Mutations in an antibody Fv against LYR motif-containing protein 4

The surface that this antibody covers on LYR motif-containing protein 4 isoform X3 is mostly helical. It combines nonpolar side chains with exposed tyrosines and arginines, and is bordered by a short loop bearing two serines. All structures and binding outcomes described here come from computation, and none has been measured.

The target sequence is: MAASSRAQVLSLYRALLRESKKFSSYNYRTYAIRRIRDVFRENKNASDPKMVQALLDQAKDSLAIIQRQFTFD

The starting heavy and light variable domains are: VH: QVQLVQSGAEVKKPGASVKVSCKASGYTFTFFEMHWVRQAPGQGLEWMGRINPKKGATKYAPRLQDRVTMTRDTSTSTVYMELSSLRSEDTAVYYCARLIMVEMNYWGQGTTVTVSS VL: DVVMTQSPLSLPVTLGQPASISCKSSQSLLFIFGNHSLNWFQQRPGQSPRRLIYEASKRDSGVPDRFSGSGSGTDFTLKISRVEAEDVGVYYCMQALYNPGTFGQGTRLEIK

The two are predicted to dock like this:
Amino acid sequence: MAASSRAQVLSLYRALLRESKKFSSYNYRTYAIRRIRDVFRENKNASDPKMVQALLDQAKDSLAIIQRQFTFD
Amino acid sequence: QVQLVQSGAEVKKPGASVKVSCKASGYTFTFFEMHWVRQAPGQGLEWMGRINPKKGATKYAPRLQDRVTMTRDTSTSTVYMELSSLRSEDTAVYYCARLIMVEMNYWGQGTTVTVSS
Amino acid sequence: DVVMTQSPLSLPVTLGQPASISCKSSQSLLFIFGNHSLNWFQQRPGQSPRRLIYEASKRDSGVPDRFSGSGSGTDFTLKISRVEAEDVGVYYCMQALYNPGTFGQGTRLEIK
């Protein structure tokens, strides 16, 4: 994984966790945090640029979903 | 192993109240919301409400919110659902359940409440 | 509230034949990383509900592989590849992504 891609992955990971901690519901908060950690753990050794870009795209989409779900929480 | 054990069957007259208990074991009680769902004879499942056992915060179905109260006792890991001003249409099996997106599907055994004059 | 609509509501099936149940939600059930927060429950006569499928397509522990879930967004399907006598009961879809959690009306599966 290129150094800039690794930095992007870490930045999105931290943003996803930060936004998930805003859920008032313990169940939603715990589920989201665990899912985020599991996905990034499953992909920690990814080196194929197409796979890394797919992870980044999914992470960005997921960040938007968390913010939408937060307004419904 | 997770268990949700509910109190026994109740027979009530219209206008009375009923309080059903649900004792949880096998997990950290305060980490997971508890839901209550009821099922009238021959009918589908109706969500009644939920309680956050750590903070005690509740949310109730709008149809029932004037008559339902959910409480918990963290020292006994027990959740309570109380329904007041009972009517014959409240005759149902009442379930407590831990319903979450990715985790365990655990339902209590159900508590039959019969409301008859 | 998110409305969950099942079809059919009554499903007579011959033993050994496939069965298919549709569930439509009034809101997207898409959650993070492509997961959909859609559950399927089975309730056999006289029993508490049992979860069959979570996250739209994942079988719960101990659920036979003849049960499968699919779908995305607002449209979901439960399939039984070969119906057995023990599959008689009512099937519910359910969402808990939005507050309050809501159930479909139920689909009664019967052997004809």
């Amino acid at each position: 994984m290129a150094a800039s891609s690794r930095a992007q992955v870490l930045s999105l990971y931290r943003a996803l966790l930060r936004e998930s901690k805003k859920f008032s519901s313990y169940n939603y908060r715990t589920y989201a945090i665990r899912r985020i950690r599991d996905v990034f753990r499953e992909n920690k050794n990814a080196s194929d640029p197409k796979m890394v870009q797919a992870l980044l795209d999914q992470a960005k989409d997921s960040l938007a979903i968390i913010q939408r779900q937060f307004t419904f929480d | 192993q997770v268990q949700l054990v509910q109190s026994g069957a109740e027979v009530k007259k219209p206008g009375a109240s009923v309080k059903v208990s649900c004792k949880a074991s096998g997990y950290t009680f305060t980490f997971f919301e508890m839901h209550w769902v009821r099922q009238a004879p021959g009918q589908g499942l109706e969500w009644m409400g939920r309680i956050n056992p750590k903070k005690g915060a509740t949310k109730y179905a709008p149809r029932l919110q004037d008559r339902v109260t959910m409480t918990r006792d963290t020292s006994t890991s027990t959740v309570y659902m109380e329904l007041s001003s009972l009517r014959s249409e409240d005759t149902a099996v009442y379930y407590c359940a831990r319903l979450i997106m990715v985790e365990m599907n655990y339902w209590g055994q159900g508590t039959t409440v019969t409301v008859s004059s | 509230d998110v409305v969950m609509t099942q079809s059919p509501l009554s499903l007579p099936v011959t033993l050994g034949q496939p069965a298919s149940i549709s569930c439509k939600s009034s809101q997207s059930l898409l959650f993070i990383f492509g997961n959909h927060s859609l559950n399927w429950f089975q309730q056999r006569p006289g029993q508490s509900p049992r979860r069959l499928i979570y996250e739209a397509s994942k079988r719960d522990s101990g659920v036979p592989d003849r049960f499968s879930g699919s779908g995305s967004g607002t449209d979901f399907t439960l399939k039984i590849s070969r119906v057995e006598a023990e599959d008689v009961g009512v099937y519910y879809c359910m969402q808990a992504l939005y507050n309050p959690g809501t159930f479909g009306q139920g689909t009664r599966l019967e052997i004809k």

Residues are numbered sequentially along each chain, without an antibody numbering scheme. Antibody residues are marked heavy or light, and their contact partners belong to the target. Each round alters the reference, the best design so far, and is compared with it.

Round 1 makes light p.Phe31Leu in CDR-L1, where the phenylalanine lies against target Tyr31, Ala32, Ile65 and Gln69. Predicted binding is about the same, and the start remains the reference. Leucine only grazes target Tyr31 and Ile65, and hydrogen bonds from light Glu55 to target Tyr31 and from the light Leu97 backbone to Gln69 disappear. The contacts do not explain why these losses are tolerated.

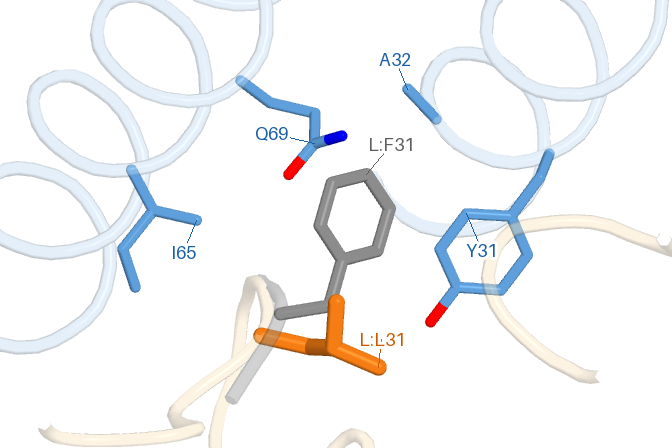
Light p.Phe31Leu near target Tyr31, Ala32, Ile65 and Gln69, with the old side chain gray, the new one orange and target residues blue. Here and below, any dashes link polar atoms that lie close in one sampled model; the text follows the consensus of the predictions, so the two can differ.

In round 2, light p.Phe33Ile replaces a CDR-L1 ring surrounded by target Leu16, Ile36, Val39, Phe40, Gln58, Ala59 and Ser62. The mutation is predicted to be harmless, but is not kept. Isoleucine retains contact with Val39 and Phe40, while its backbone hydrogen-bonds to Arg35 and Ser62. A smaller hydrophobic side chain apparently suffices in this largely nonpolar pocket.

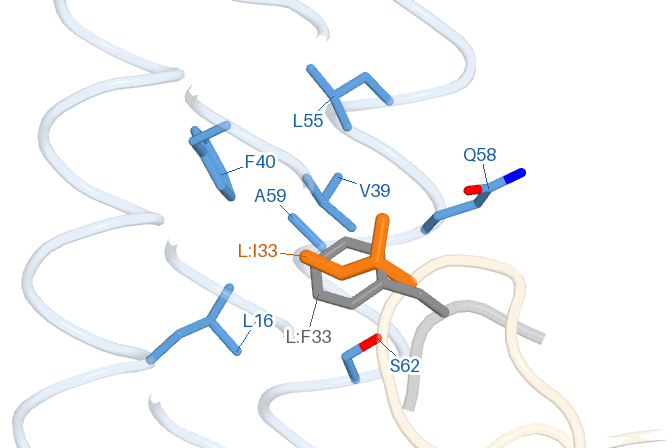
Light p.Phe33Ile among target Leu16, Val39, Phe40 and Ser62.

Round 3 pairs light p.Phe33Arg, in the same pocket, with light p.Leu97Glu in CDR-L3. The leucine touches target Gln69 and hydrogen-bonds through its backbone to Tyr28 and Gln69. The variant ranks worse, and no reliable bound arrangement emerges. Burying a charge in the pocket is a plausible cost, although the glutamate may contribute.

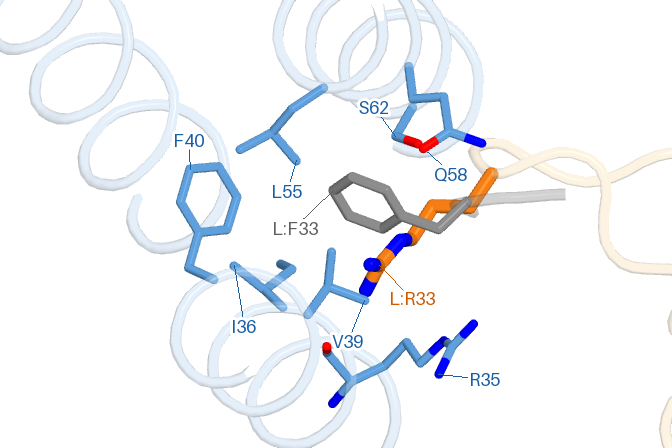
Light p.Phe33Arg, laid onto the reference pose, with target Arg35, Ile36, Val39 and Phe40.

Round 4 combines light p.Phe33Arg with light p.Tyr98Arg, replacing a CDR-L3 tyrosine that rests on target Phe72. Predicted binding is weaker, and the antibody again cannot be placed with confidence. The shared pocket arginine is the natural suspect, but neither round tests it alone.

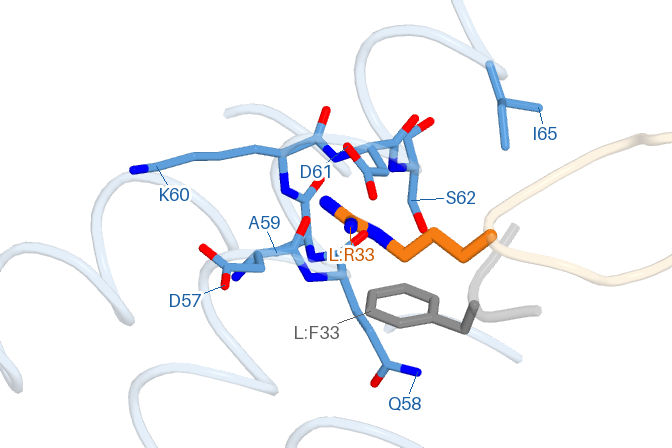
Light p.Phe33Arg, superposed on the reference pose, near target Gln58, Ala59, Asp61 and Ser62.

Round 5 trims the same pocket-filling ring to a methyl group with light p.Phe33Ala. This is a poorer predicted binder, with an uncertain pose. Since isoleucine is tolerated and alanine is not, the position seems to need hydrophobic bulk, though not necessarily an aromatic ring.

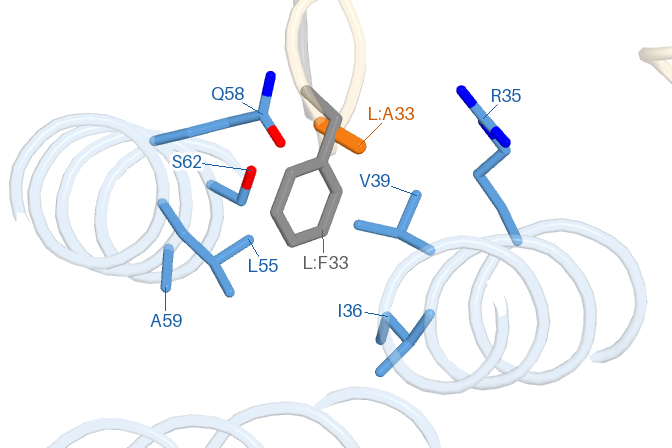
Light p.Phe33Ala with target Ile36, Val39, Gln58 and Ser62.

In round 6, heavy p.Phe32Asn alters a CDR-H1 residue that only brushes target Tyr26 and Asn27. The ranking is essentially unchanged, and the reference stays. Asparagine makes similarly marginal contact with Ser25 and Asn27, suggesting that neither side chain contributes much.

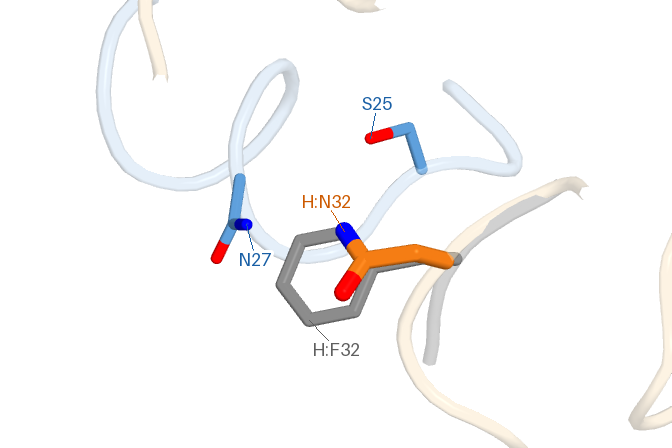
Heavy p.Phe32Asn beside target Ser25 and Asn27, with the old binder laid onto the new pose.

Round 7 joins light p.Glu55Ala in CDR-L2 with light p.Tyr98His. The glutamate hydrogen-bonds to target Tyr31, and the tyrosine contacts Phe72. The pair is predicted to be harmless, with no gain to carry forward. Neither new residue holds a steady contact, and the light Leu97 backbone loses its bond to Gln69, so these interactions appear dispensable in this background.

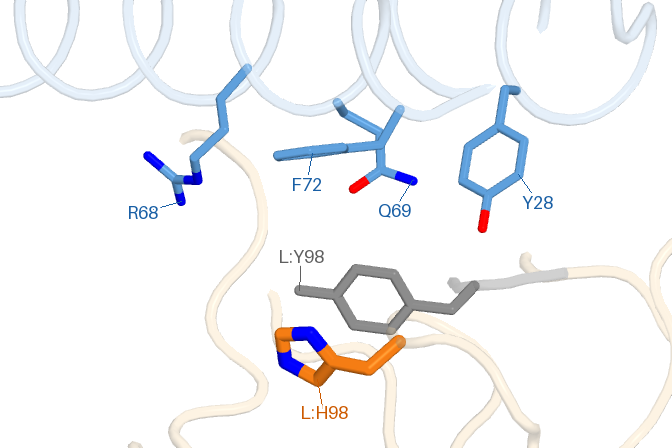
Light p.Tyr98His near target Tyr28, Arg68, Gln69 and Phe72.

Round 8 introduces heavy p.Met101Pro in CDR-H3, where methionine lies against target Tyr28 and Tyr31. Predicted binding is stronger, and the variant becomes the reference. Proline contacts the same tyrosines, while heavy Glu33 gains contact with Ser25. The proline ring may hold the loop in a suitable shape while still offering a nonpolar face to the aromatic rings.

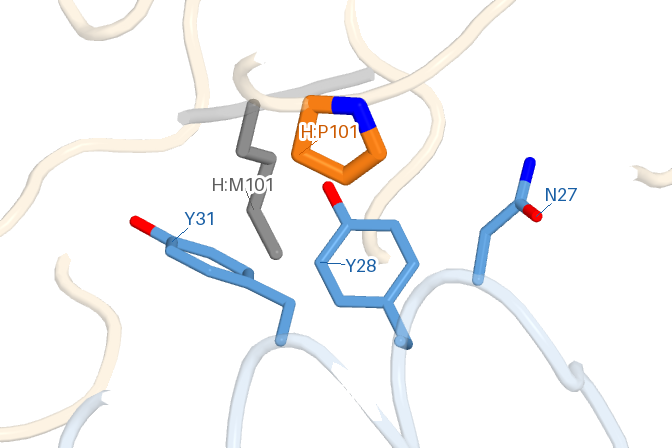
Heavy p.Met101Pro with target Asn27, Tyr28 and Tyr31.

Round 9 makes heavy p.Phe31Asp in CDR-H1 and light p.Asn35Ile in CDR-L1. The phenylalanine rests on target Tyr26, and the asparagine hydrogen-bonds to target Tyr31. The design ranks better, so both mutations are kept. Aspartate only skims Tyr26 and Asn27, whereas isoleucine packs against target Tyr31 and Arg35. Heavy Glu33 also gains contact with Tyr26, and heavy Arg50 now touches Ser25 and hydrogen-bonds to Ser24. Either the new nonpolar packing or a closer fit to the target loop could be responsible.

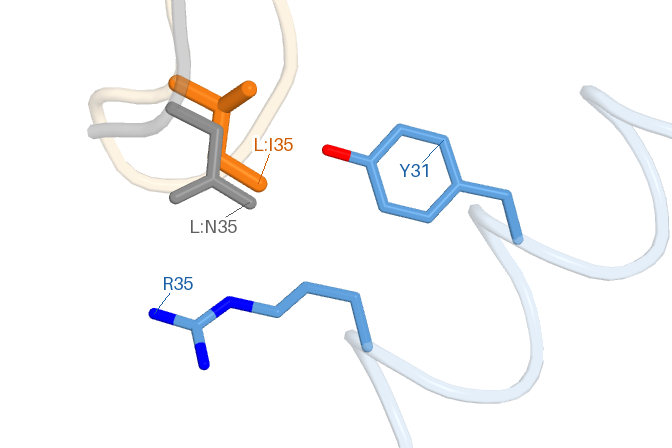
Light p.Asn35Ile beside target Tyr31 and Arg35.

In round 10, light p.Leu30Ile changes a CDR-L1 contact with target Ile65, and light p.Tyr98Asn removes a ring now lying against Gln69 and Phe72. The combination is predicted to be harmful and is dropped. Isoleucine scarcely reaches Ile65, although light Phe31 gains contact there, and asparagine trades the ring's packing for a hydrogen bond to Gln69. Reduced packing at either mutated position may account for the decline.

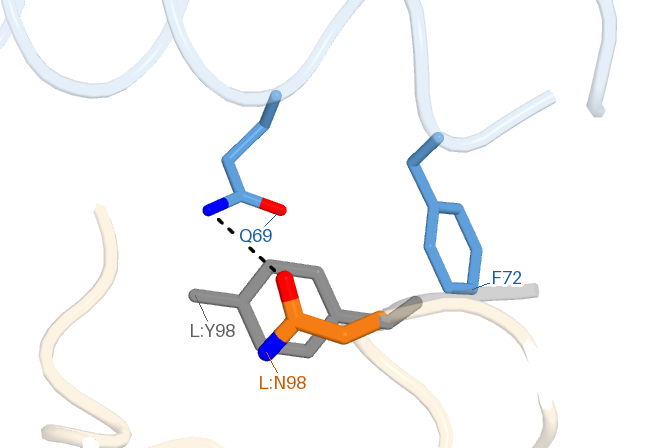
Light p.Tyr98Asn with target Gln69 and Phe72.

Round 11 couples heavy p.Arg50Asn in CDR-H2 with light p.Gln27Asn in CDR-L1. The arginine hydrogen-bonds to target Ser24, touches Ser25 and forms a salt bridge with Asp73, while the glutamine merely grazes Phe72. Predicted binding is far weaker. Neither asparagine keeps a steady contact, and heavy Glu33 loses its packing against Ser25 and Tyr26 and its bond to the Tyr26 backbone. New backbone bonds from CDR-L3 to Tyr28 do not compensate. Given its richer contacts, the arginine is probably the greater loss.

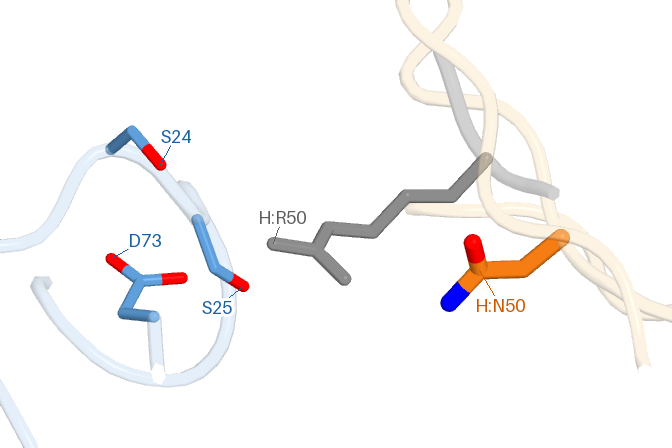
Heavy p.Arg50Asn near target Ser24, Ser25 and Asp73.

Round 12 brings heavy p.Val102Asp in CDR-H3 together with light p.Ala96Glu in CDR-L3. Valine contacts target Tyr31, and alanine just reaches Tyr28. The result is a better predicted binder and the new reference. Aspartate keeps the tyrosine contact and adds a salt bridge to Arg34, while the longer glutamate lies against Tyr28. Heavy Glu33 gains a bond to the Asn27 backbone. Together these gains plausibly outweigh the loss of the links from heavy Arg50 to Ser24 and Asp73.

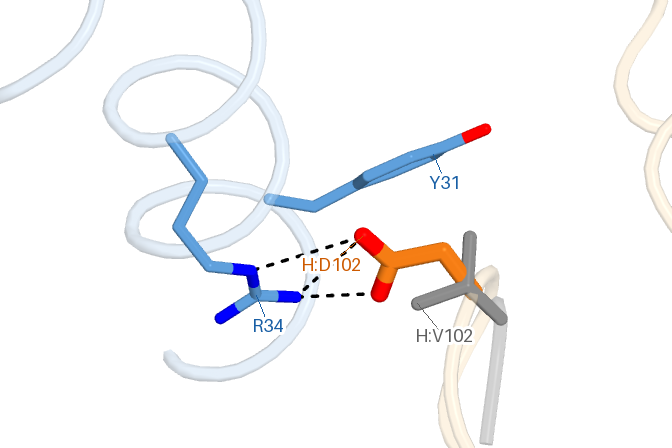
Heavy p.Val102Asp beside target Tyr31 and Arg34.

Round 13 makes light p.Ile32Val and light p.Tyr98Arg. The CDR-L1 isoleucine sits among target Ala32, Arg35, Ile36, Ser62 and Ile66, and the tyrosine covers Gln69 and Phe72. This variant ranks worse. Valine no longer reaches Ala32 or Ile36, arginine retains only Phe72, and heavy Glu103 loses its salt bridge to Arg34. Poorer filling of the space between the helices is one likely cost, though it cannot be separated from the arginine's effect.

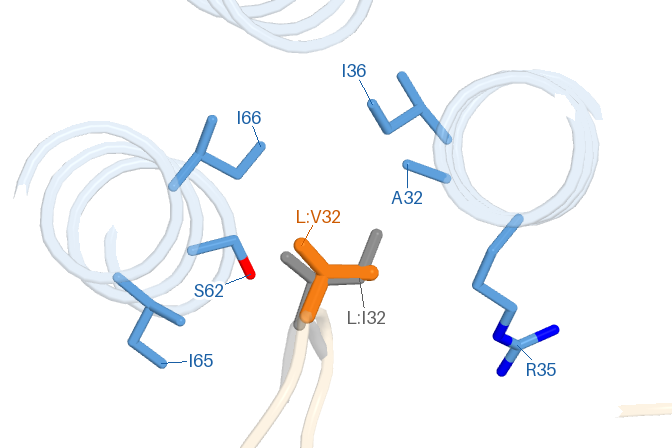
Light p.Ile32Val among target Ala32, Arg35, Ile36, Ser62 and Ile66.

In round 14, heavy p.Ile100Leu in CDR-H3 accompanies light p.Ser37Phe in CDR-L1. The isoleucine lightly touches target Asn27 and Arg34, and the serine hydrogen-bonds to Tyr28. Predicted binding is weaker. Leucine packs against Asn27 and phenylalanine against target Tyr28 and Tyr31, but light Phe31 loses Tyr28 and heavy Glu103 loses its bridge to Arg34. The bulky new ring may make its contacts at its neighbors' expense.

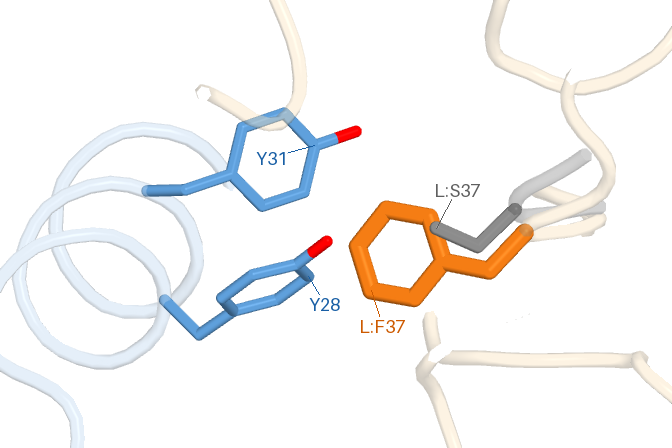
Light p.Ser37Phe with target Tyr28 and Tyr31.

Round 15 combines heavy p.Glu33Asp in CDR-H1 with light p.Phe31Pro. The glutamate packs and hydrogen-bonds along target Ser25, Tyr26 and Asn27, while the phenylalanine now contacts target Phe23, Tyr28, Tyr31 and Ala32. The design ranks far worse, and its pose is too uncertain to assign contacts. A shorter acid might miss its partners, and proline might distort CDR-L1 as well as removing the aromatic ring.

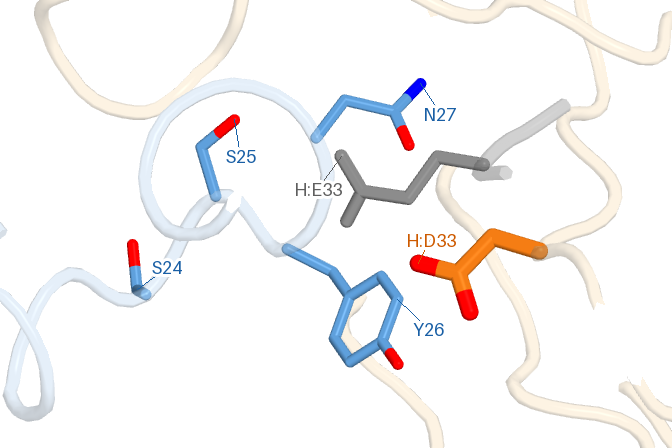
Heavy p.Glu33Asp near target Ser24, Ser25, Tyr26 and Asn27.

Round 16 makes heavy p.Asn52Trp in CDR-H2 and light p.Ser37Thr. The asparagine has only glancing contact with target Tyr26 and Arg29, and the serine bonds to Tyr28. The pair is predicted to be helpful and is retained. Tryptophan lies against Tyr26, while threonine gives up the hydrogen bond and contacts target Tyr31, which light Ile35 relinquishes. The broad indole surface may supply the gain, and threonine may fit where phenylalanine crowds, but neither is tested alone.

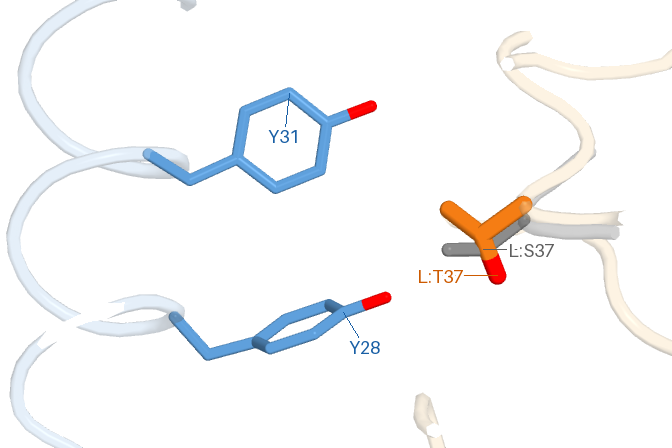
Light p.Ser37Thr with target Tyr28 and Tyr31.

The round 16 design is the best overall and ranks far better than the start, with a confidently predicted interface. It carries heavy p.Phe31Asp, p.Asn52Trp, p.Met101Pro and p.Val102Asp, and light p.Asn35Ile, p.Ser37Thr and p.Ala96Glu.

Its sequences are: VH: QVQLVQSGAEVKKPGASVKVSCKASGYTFTDFEMHWVRQAPGQGLEWMGRIWPKKGATKYAPRLQDRVTMTRDTSTSTVYMELSSLRSEDTAVYYCARLIPDEMNYWGQGTTVTVSS VL: DVVMTQSPLSLPVTLGQPASISCKSSQSLLFIFGIHTLNWFQQRPGQSPRRLIYEASKRDSGVPDRFSGSGSGTDFTLKISRVEAEDVGVYYCMQELYNPGTFGQGTRLEIK

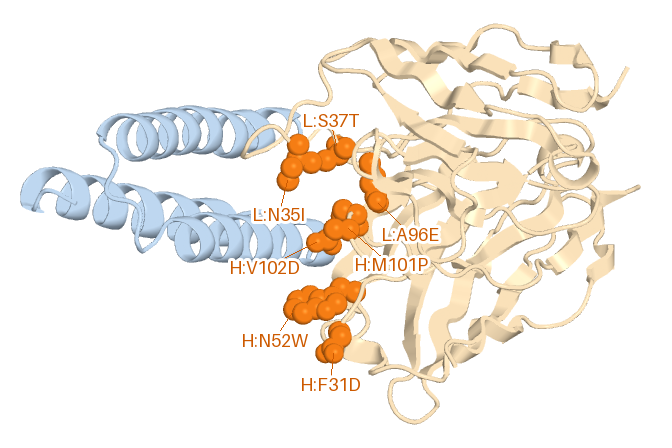
The whole final complex, with the target pale blue, the binder pale orange and side chains that differ from the start as orange spheres.

Against this target, the predictions favor a hydrophobic CDR-L1 set into the helical surface, with isoleucine at light 32 and a substantial nonpolar residue, phenylalanine or isoleucine, at light 33. Around target Tyr28 and Tyr31 they favor proline at heavy 101, the only gain isolated by a single mutation. Phenylalanine or leucine serves at light 31, while isoleucine at light 35, threonine at light 37 and glutamate at light 96 are supported as members of pairs. On the heavy side, the preferred design offers acids at 102 and 103 to target Arg34, a large aromatic at 52 to Tyr26, and the long polar side chains of heavy Glu33 and Arg50 to the stretch around Ser25.

The predictions disfavor alanine at light 33. On the less certain evidence of paired mutations, they also disfavor arginine there, proline at light 31, a bulky ring at light 37, and shorter side chains at light 32, heavy 33 or heavy 50. Heavy 32 and light 55 appear more permissive, while light 98 is best kept aromatic, since variants with arginine or asparagine there rank worse.